# Editing a nanobody against carbon monoxide dehydrogenase

The target was carbon monoxide dehydrogenase from *Sulfolobus acidocaldarius*.

Target sequence: MPQKLSGKFKVKDPAKAVQFASNYSNFISCIPTARDIKDKKFKLDATVGAMKVTVDGELIDYKITENGYVATVQIRGPGVTTTTTTKSTLNGDEVTWEAEYKNEGSMVAMLGNLLDTSVQTMMNQTAECIKNKLNS

Starting nanobody, numbered sequentially along the chain: QVQLVESGGGLVQPGGSLRLSCVASGFTVSDYTMNWFRQAPGKEREFVAGVLWGSDFTYYADSVKGRFTVSRDDAKNTVYLQMNSLKPEDTGVYYCKRKDLKTGESLWGQGTQVTVSS

Backbone model:
């Protein structure tokens, strides 16, 4: 089943968006609760329903494009691994982003839509952080 | 008449260096984002490096970071790509591209061949 999310936002200075995309550390810095960052690896606190769980994250691929990036993040928790691929593109003063994610592991069926809600909330929060940094 | 003309390609051994030039006519290079792309036989064109319009900010594909340097000479209306520590994987046709970041429109040069082989 495809699990997809997308969004768009305006930027005051399109050149800042390209500059932001040129360094994957900027993307990681916007992942909610990301801490203990060692290059492309980090820890974060995921919220799934009423539970908060510390999980391991890794930026496993980051391809800089002429007007954006394609990033793949893997987050590994107890019984769940989530892999997200995000493509971000600037046209004029508008950034569009599209993401696909896949949940795998023994706990996926049990967590059900709580897992999807958790992943989509984190993706939207990441995009909001990026939007705010580009427009500050 | 707007156009881009690349030069400086050639045959070089692994570990060698080349400097590509992209001479622009009919517009001022500093008003646009200028990019280098490359295309290996049987593959799609891939982004290599760029310099942003109105600034000296440069950015690179991960595969060339630390080895390639893009620069702009406003007096000569020319963009350069300095390629060091060349590898066989760098073989391909190198294209200069003008990107109008405001409109999304692109203008391509004809390309210059770079061949890296022992």

All structures and binding effects described here were computed, and none was measured.

## Round 1: W53E, F57K, K99R and K102R

In the binder's CDR2, W53 grazed target A15 and F57 lay against target Q19 and S22. In CDR3, K99 formed a salt bridge with target E66, and K102 brushed target G92. Against the starting sequence, the four edits were predicted to make a better binder, and the variant became the parent sequence.

E53 settled against A15, while K57 kept only a light touch on Q19. R99 gave up the salt bridge to lie along target N67 and hydrogen-bond to the backbone of target L90, and R102 stayed marginal. Binder K97 and W108 picked up E66 as binder F47 let go of target T65 and E66. Arginine's reach may have helped, but no edit could be credited alone.

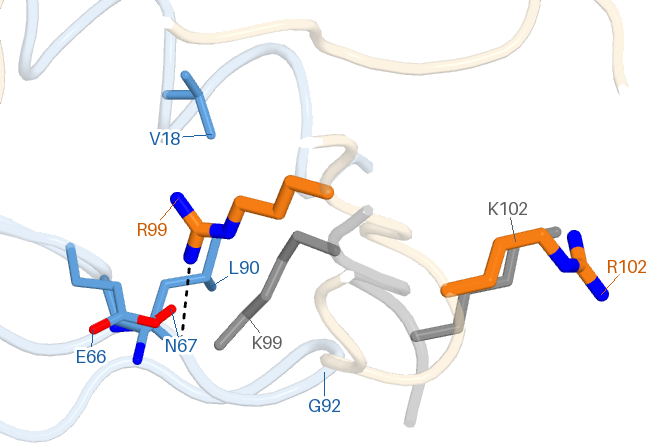
K99R and K102R, with old side chains in gray, new ones in orange, and target V18, E66, N67, L90 and G92 in blue. Throughout, dashed lines are the polar contacts of just the one model drawn; the description keeps to bonds found in a majority of the models.

## Round 2: R99H

Histidine replaced the arginine that spanned target N67 and the L90 backbone. With R99H in place, predicted binding was far weaker than for the parent sequence, so arginine stayed.

The variant could not be placed reliably on the target. Histidine is shorter and usually neutral, and probably could not reproduce arginine's backbone hydrogen bond.

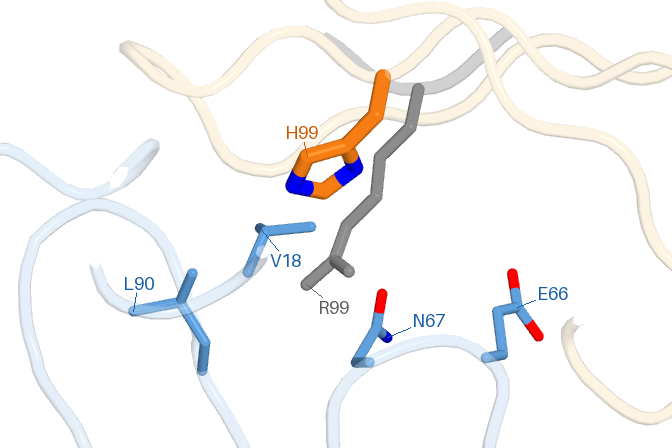
R99H beside target V18, E66, N67 and L90.

## Round 3: Y59F, K97Q, L101P and R102K

Binder Y59 rested on target S22, K97 hydrogen-bonded to the target's E66 backbone, L101 covered target P14, A15 and V18, and R102 skimmed target G92. The edited binder was expected to bind far less avidly than the parent sequence and was dropped.

No dependable complex emerged. Proline may have distorted CDR3 while removing leucine's hydrophobic contact, though the other edits could have contributed.

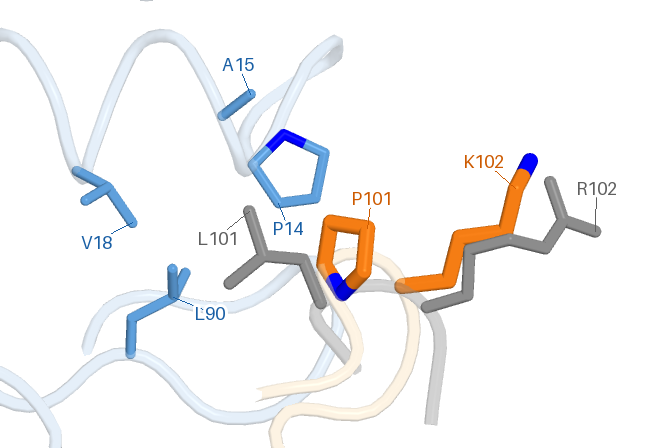
L101P and R102K laid onto the earlier design's pose, near target P14, A15, V18 and L90.

## Round 4: S106N

S106, in the binder's CDR3, made only glancing contact with target E66. Bearing S106N, the binder was predicted to bind much more strongly, and the edit entered the parent sequence.

N106 formed a hydrogen bond with target N67. Asparagine reaches slightly farther than serine and can both donate and accept hydrogen bonds, which likely suited this polar loop.

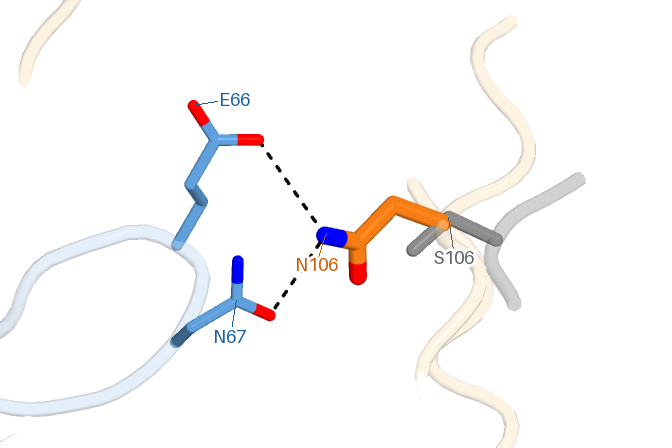
S106N beside target E66 and N67.

## Round 5: N106R

Arginine took the place of the asparagine bonded to target N67. Should the binder carry N106R, the prediction ran, its affinity would fall steeply. N106 was retained.

The model gave no trustworthy binding geometry. A long, charged side chain presumably fitted poorly where the smaller serine and asparagine had been accommodated, even with an acidic target residue nearby.

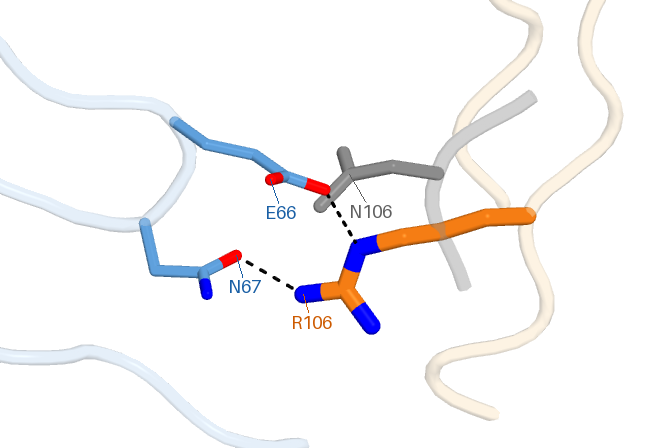
N106R beside target E66 and N67.

## Round 6: K57N

Binder K57 only just reached target Q19. Against the parent sequence, K57N was predicted to leave binding essentially unchanged, and lysine remained.

N57 made the same faint contact. Apparently neither side chain engaged the target helix enough for the exchange to matter.

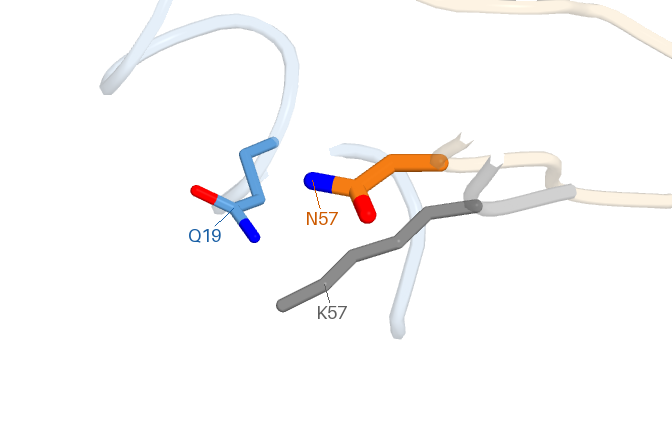
K57N near target Q19.

## Round 7: Y59F, R99G, L101Y and N106S

Binder Y59 sat against target S22 and I64, and L101 against target P14, A15 and V18. R99 hydrogen-bonded to the target backbone at N67 and L90, and N106 also bonded to N67. With these edits in place, computed binding was far weaker than for the parent sequence, and none was kept.

There was no credible pose to inspect. Reversing S106N probably hurt, as did removing the arginine side chain, but their shares could not be separated.

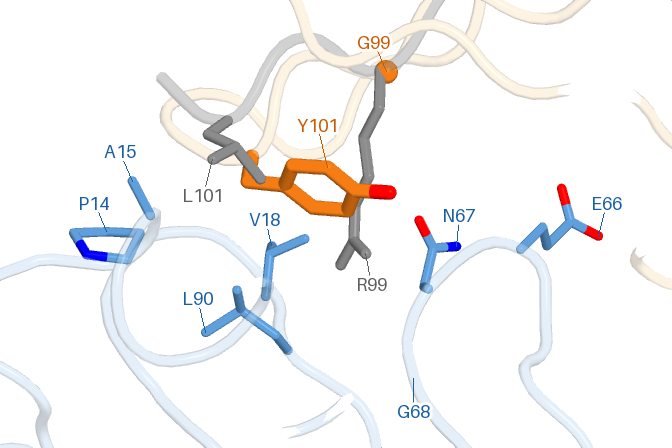
L101Y and R99G laid onto the earlier design's pose, near target P14, V18, E66, N67 and L90.

## Round 8: R99Q

This edit changed only the arginine that held the backbone of target N67 and L90. The binder with R99Q was expected to bind far less avidly than the parent sequence, so R99 stayed.

Q99 merely brushed target V18, E66 and N67, and a new hydrogen bond from binder W108 to E66 did not compensate. Together with the histidine result, this suggested that the position needed length and probably positive charge, beyond simple polarity.

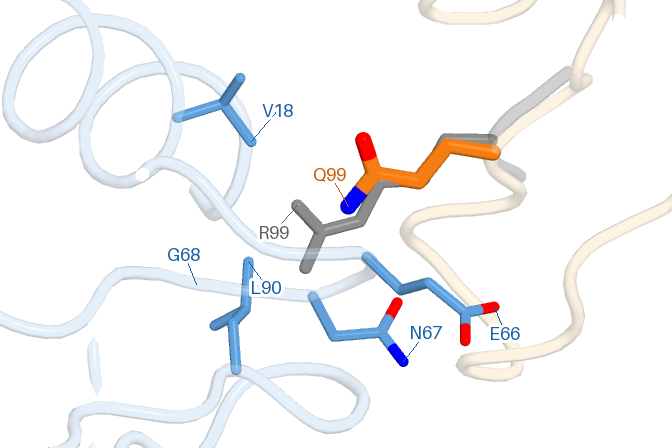
R99Q among target V18, E66, N67, G68 and L90.

## Round 9: T33L, Y59K, G104L and N106I

Binder T33, in CDR1, lightly touched target V18, as G104 did target N67 and N91. Y59 leaned on target S22 and I64, and N106 bonded to N67. Bearing all four substitutions, the binder was predicted to bind much less strongly and was set aside.

Its placement was uncertain. Isoleucine cannot make asparagine's side-chain hydrogen bond, which offered one plausible cause among several.

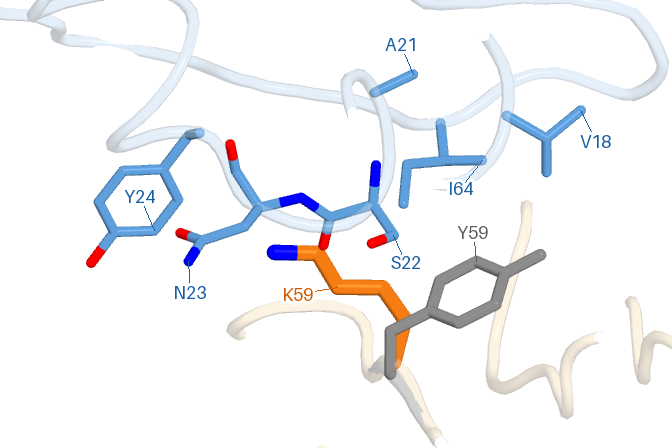
Y59K laid onto the earlier design's pose, near target V18, S22, Y24 and I64.

## Round 10: E53D, Y59W, L101R and N106G

Binder E53 now only grazed target A15. Y59 contacted target S22 and I64, L101 covered target P14, A15 and V18, and N106 held target N67. Were the binder to carry these edits, its modelled affinity would drop sharply, so the parent sequence stood.

No convincing arrangement was found. Putting a charge on a hydrophobic patch and deleting the asparagine amide were both likely liabilities, although neither was isolated here.

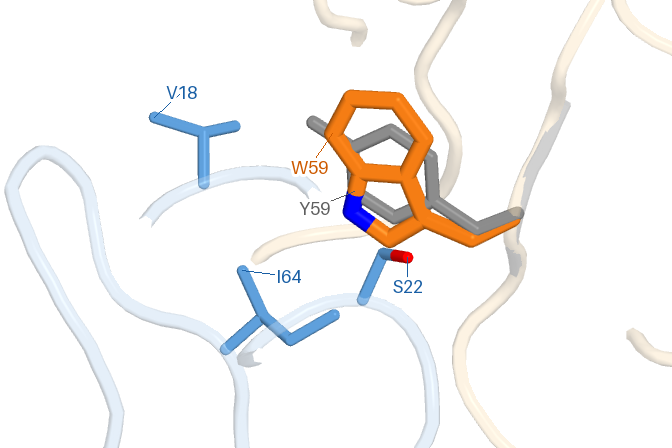
Y59W laid onto the earlier design's pose, near target V18, S22 and I64.

## Round 11: K57Y

Binder K57 still had only its faint contact with target Q19. Against the parent sequence, K57Y was predicted to yield a better binder, and it was carried forward.

Y57 lay across target Q19 and S22 and hydrogen-bonded to S22, while binder L52 gained contact with target A15. Tyrosine thus restored the packing of the original phenylalanine and added a hydroxyl. That combination probably explained its advantage over lysine and asparagine.

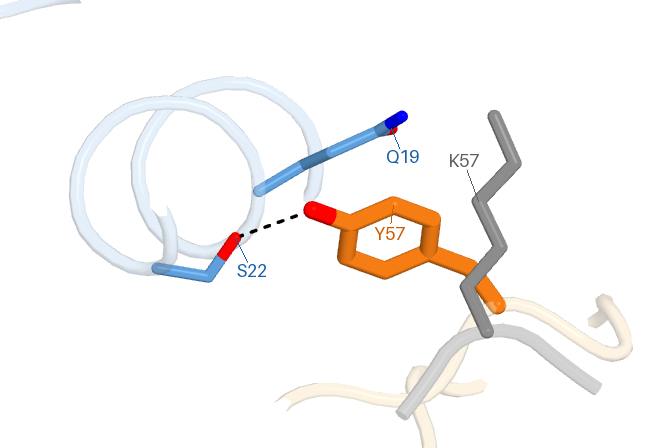
K57Y beside target Q19 and S22.

## Round 12: Y57K, R99K, L101I and N106T

Binder Y57 engaged target Q19 and S22, R99 bonded to target N67 and L90, L101 covered target P14, A15 and V18, and N106 bonded to N67. With the four edits in place, predicted binding was far weaker than for the parent sequence, which was retained.

The complex could not be modelled with confidence. Apart from Y57K these were conservative exchanges, but small changes in reach and branching may have added up.

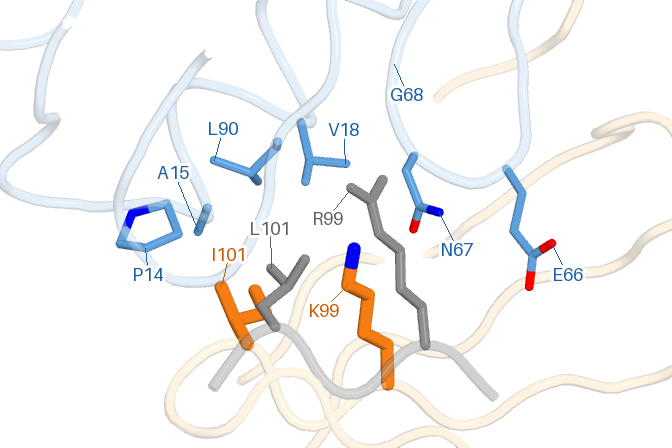
L101I and R99K among target P14, A15, V18, E66, N67 and L90.

## Round 13: T33V

Binder T33 had no persistent contact with the target at this stage. The binder with T33V was expected to bind about as avidly as the parent sequence, and the edit was not adopted.

V33 also stayed clear of the target. Binder L52 and E53 lost their packing against target A15, apparently at little cost.

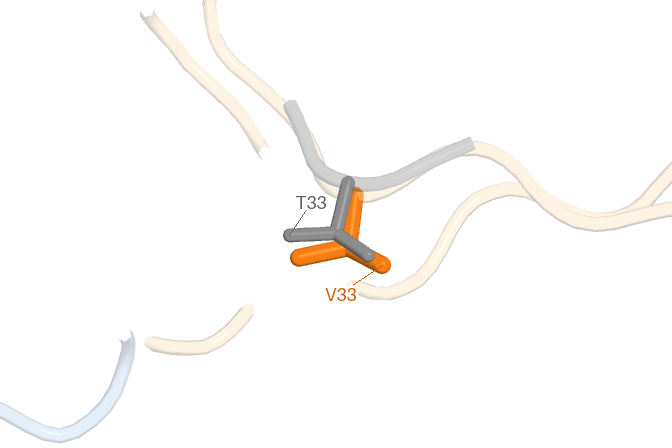
T33V, with no target residue close enough to be drawn.

## Round 14: Y57S, Y59Q, R102Y and N106Q

Between them, the binder's Y57 and Y59 covered target Q19, S22 and I64. R102 skimmed target G92, and N106 bonded to target N67. Bearing these substitutions, the binder was computed to bind much less strongly and was discarded.

No reliable pose resulted. Losing both aromatic rings plausibly stripped away packing surface, and glutamine may have misplaced the amide at position 106.

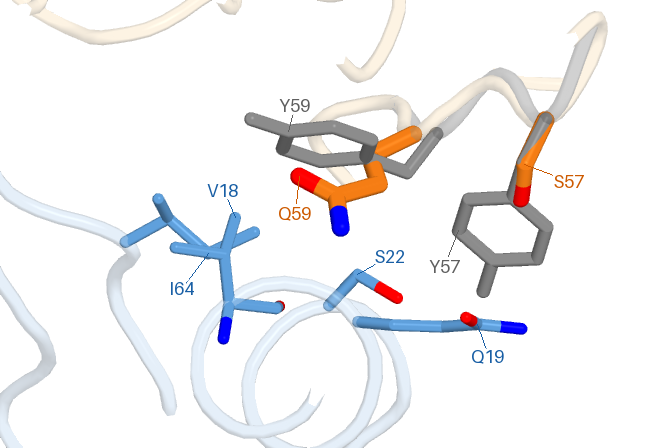
Y59Q and Y57S laid onto the earlier design's pose, near target V18, Q19, S22 and I64.

## Round 15: G54R

G54, in the binder's CDR2, made no lasting contact with the target. Should the binder carry G54R, its predicted affinity would hold about steady. Glycine was kept.

The arginine found no regular partner either, and presumably faced solvent.

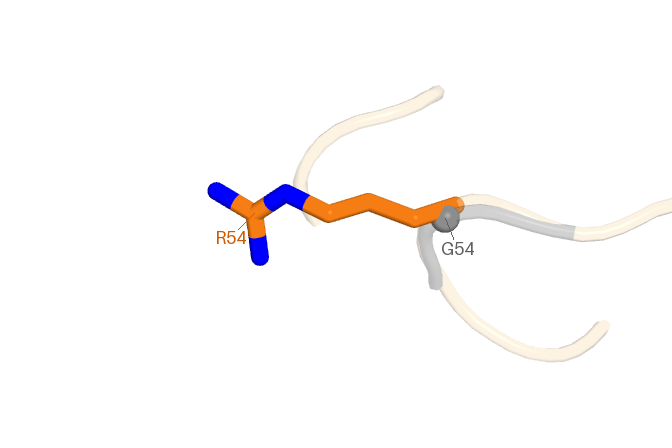
G54R, with no target residue near enough to show.

## Round 16: K97L and R102G

Binder K97 hydrogen-bonded to the backbone of target E66, while R102 hardly met target G92. Against the parent sequence, the pair was predicted to make a better binder, and both edits were kept.

L97 nestled against E66, and G102 remained peripheral. Binder R99 lost its bond to the target's L90 backbone but gained packing against E66, and binder N106 added a hydrogen bond to E66. A closer fit around that glutamate may have explained the gain, though neither edit was tested alone.

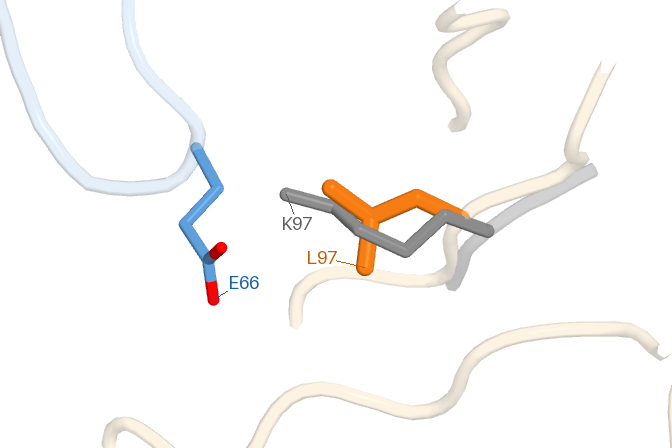
K97L beside target E66.

## Round 17: L52T and L101Y

Both binder leucines lay on the target helix, L52 over A15, V18 and Q19, and L101 over P14, A15 and V18. With L52T and L101Y in place, modelled binding was far weaker than for the parent sequence, so the leucines stayed.

T52 scarcely reached V18. Y101 contacted target P14, V18 and L90 and made a main-chain hydrogen bond with target G92. Binder Y59 also gained V18, and R99 gained bonds to target N67 and L90. These additions did not explain the decline; the lost leucine packing may have outweighed them.

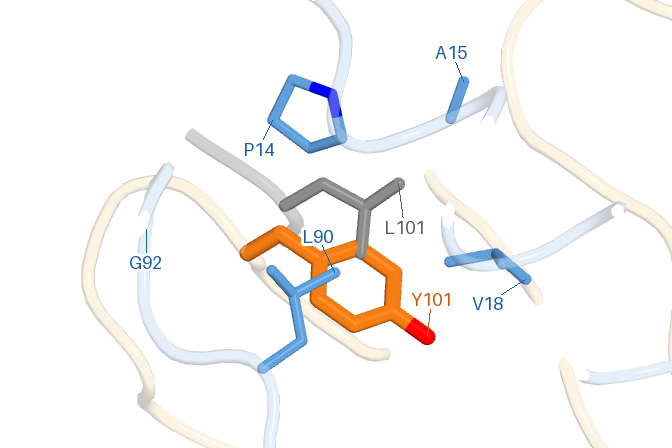
L101Y among target P14, A15, V18, L90 and G92.

## Round 18: E53T

Binder E53 rested against target A15. The binder with E53T was expected to bind far less avidly than the parent sequence, and glutamate was retained.

The variant had no well-defined placement. The contacts did not explain so large a loss, since packing against A15 had disappeared harmlessly in round 13.

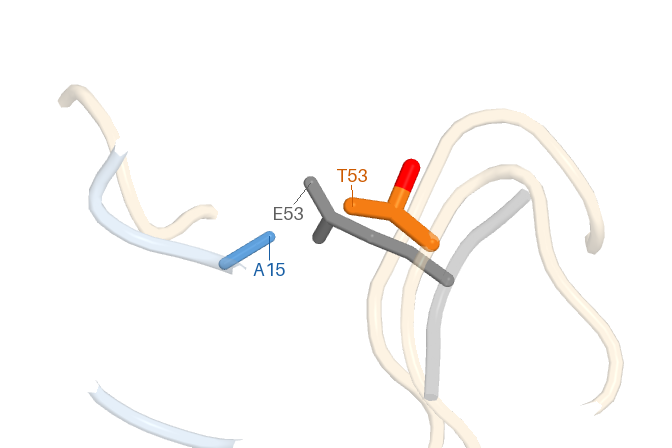
E53T beside target A15.

## The final design and what the predictions favored

The best design was the one from round 16: QVQLVESGGGLVQPGGSLRLSCVASGFTVSDYTMNWFRQAPGKEREFVAGVLEGSDYTYYADSVKGRFTVSRDDAKNTVYLQMNSLKPEDTGVYYCLRRDLGTGENLWGQGTQVTVSS

It carried W53E, F57Y, K97L, K99R, K102G and S106N. It was predicted to bind far better than the starting nanobody, with a confidently modelled interface.

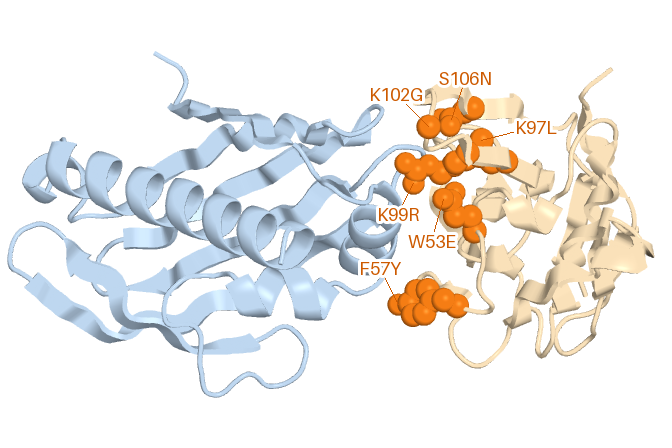
The whole final complex, with the target in pale blue, the binder in pale orange and side chains that differ from the start as orange spheres.

On the target helix, the predictions favored leucines at binder positions 52 and 101 over the hydrophobic patch of P14, A15 and V18, and a tyrosine at 57 to pack and hydrogen-bond at target S22. Binder Y59 bridged target S22 and I64. The case for L52, Y59 and L101 was less direct, because they were only ever edited alongside other positions.

At the target's E66 and N67 loop, they favored a long, hydrogen-bonding arginine at binder position 99 and a compact amide at 106, with leucine at 97 accepted together with glycine at 102. The binder's framework completed the site, with F37, F47 and W108 along target I64 to E66 and D62 in a salt bridge with target K40.

The predictions argued against shortening R99, putting arginine at 106, exchanging E53 for threonine, or replacing the helix-facing leucines together. The single edits at binder positions 33 and 54, which had no stable hold on the target, offered no predicted gain.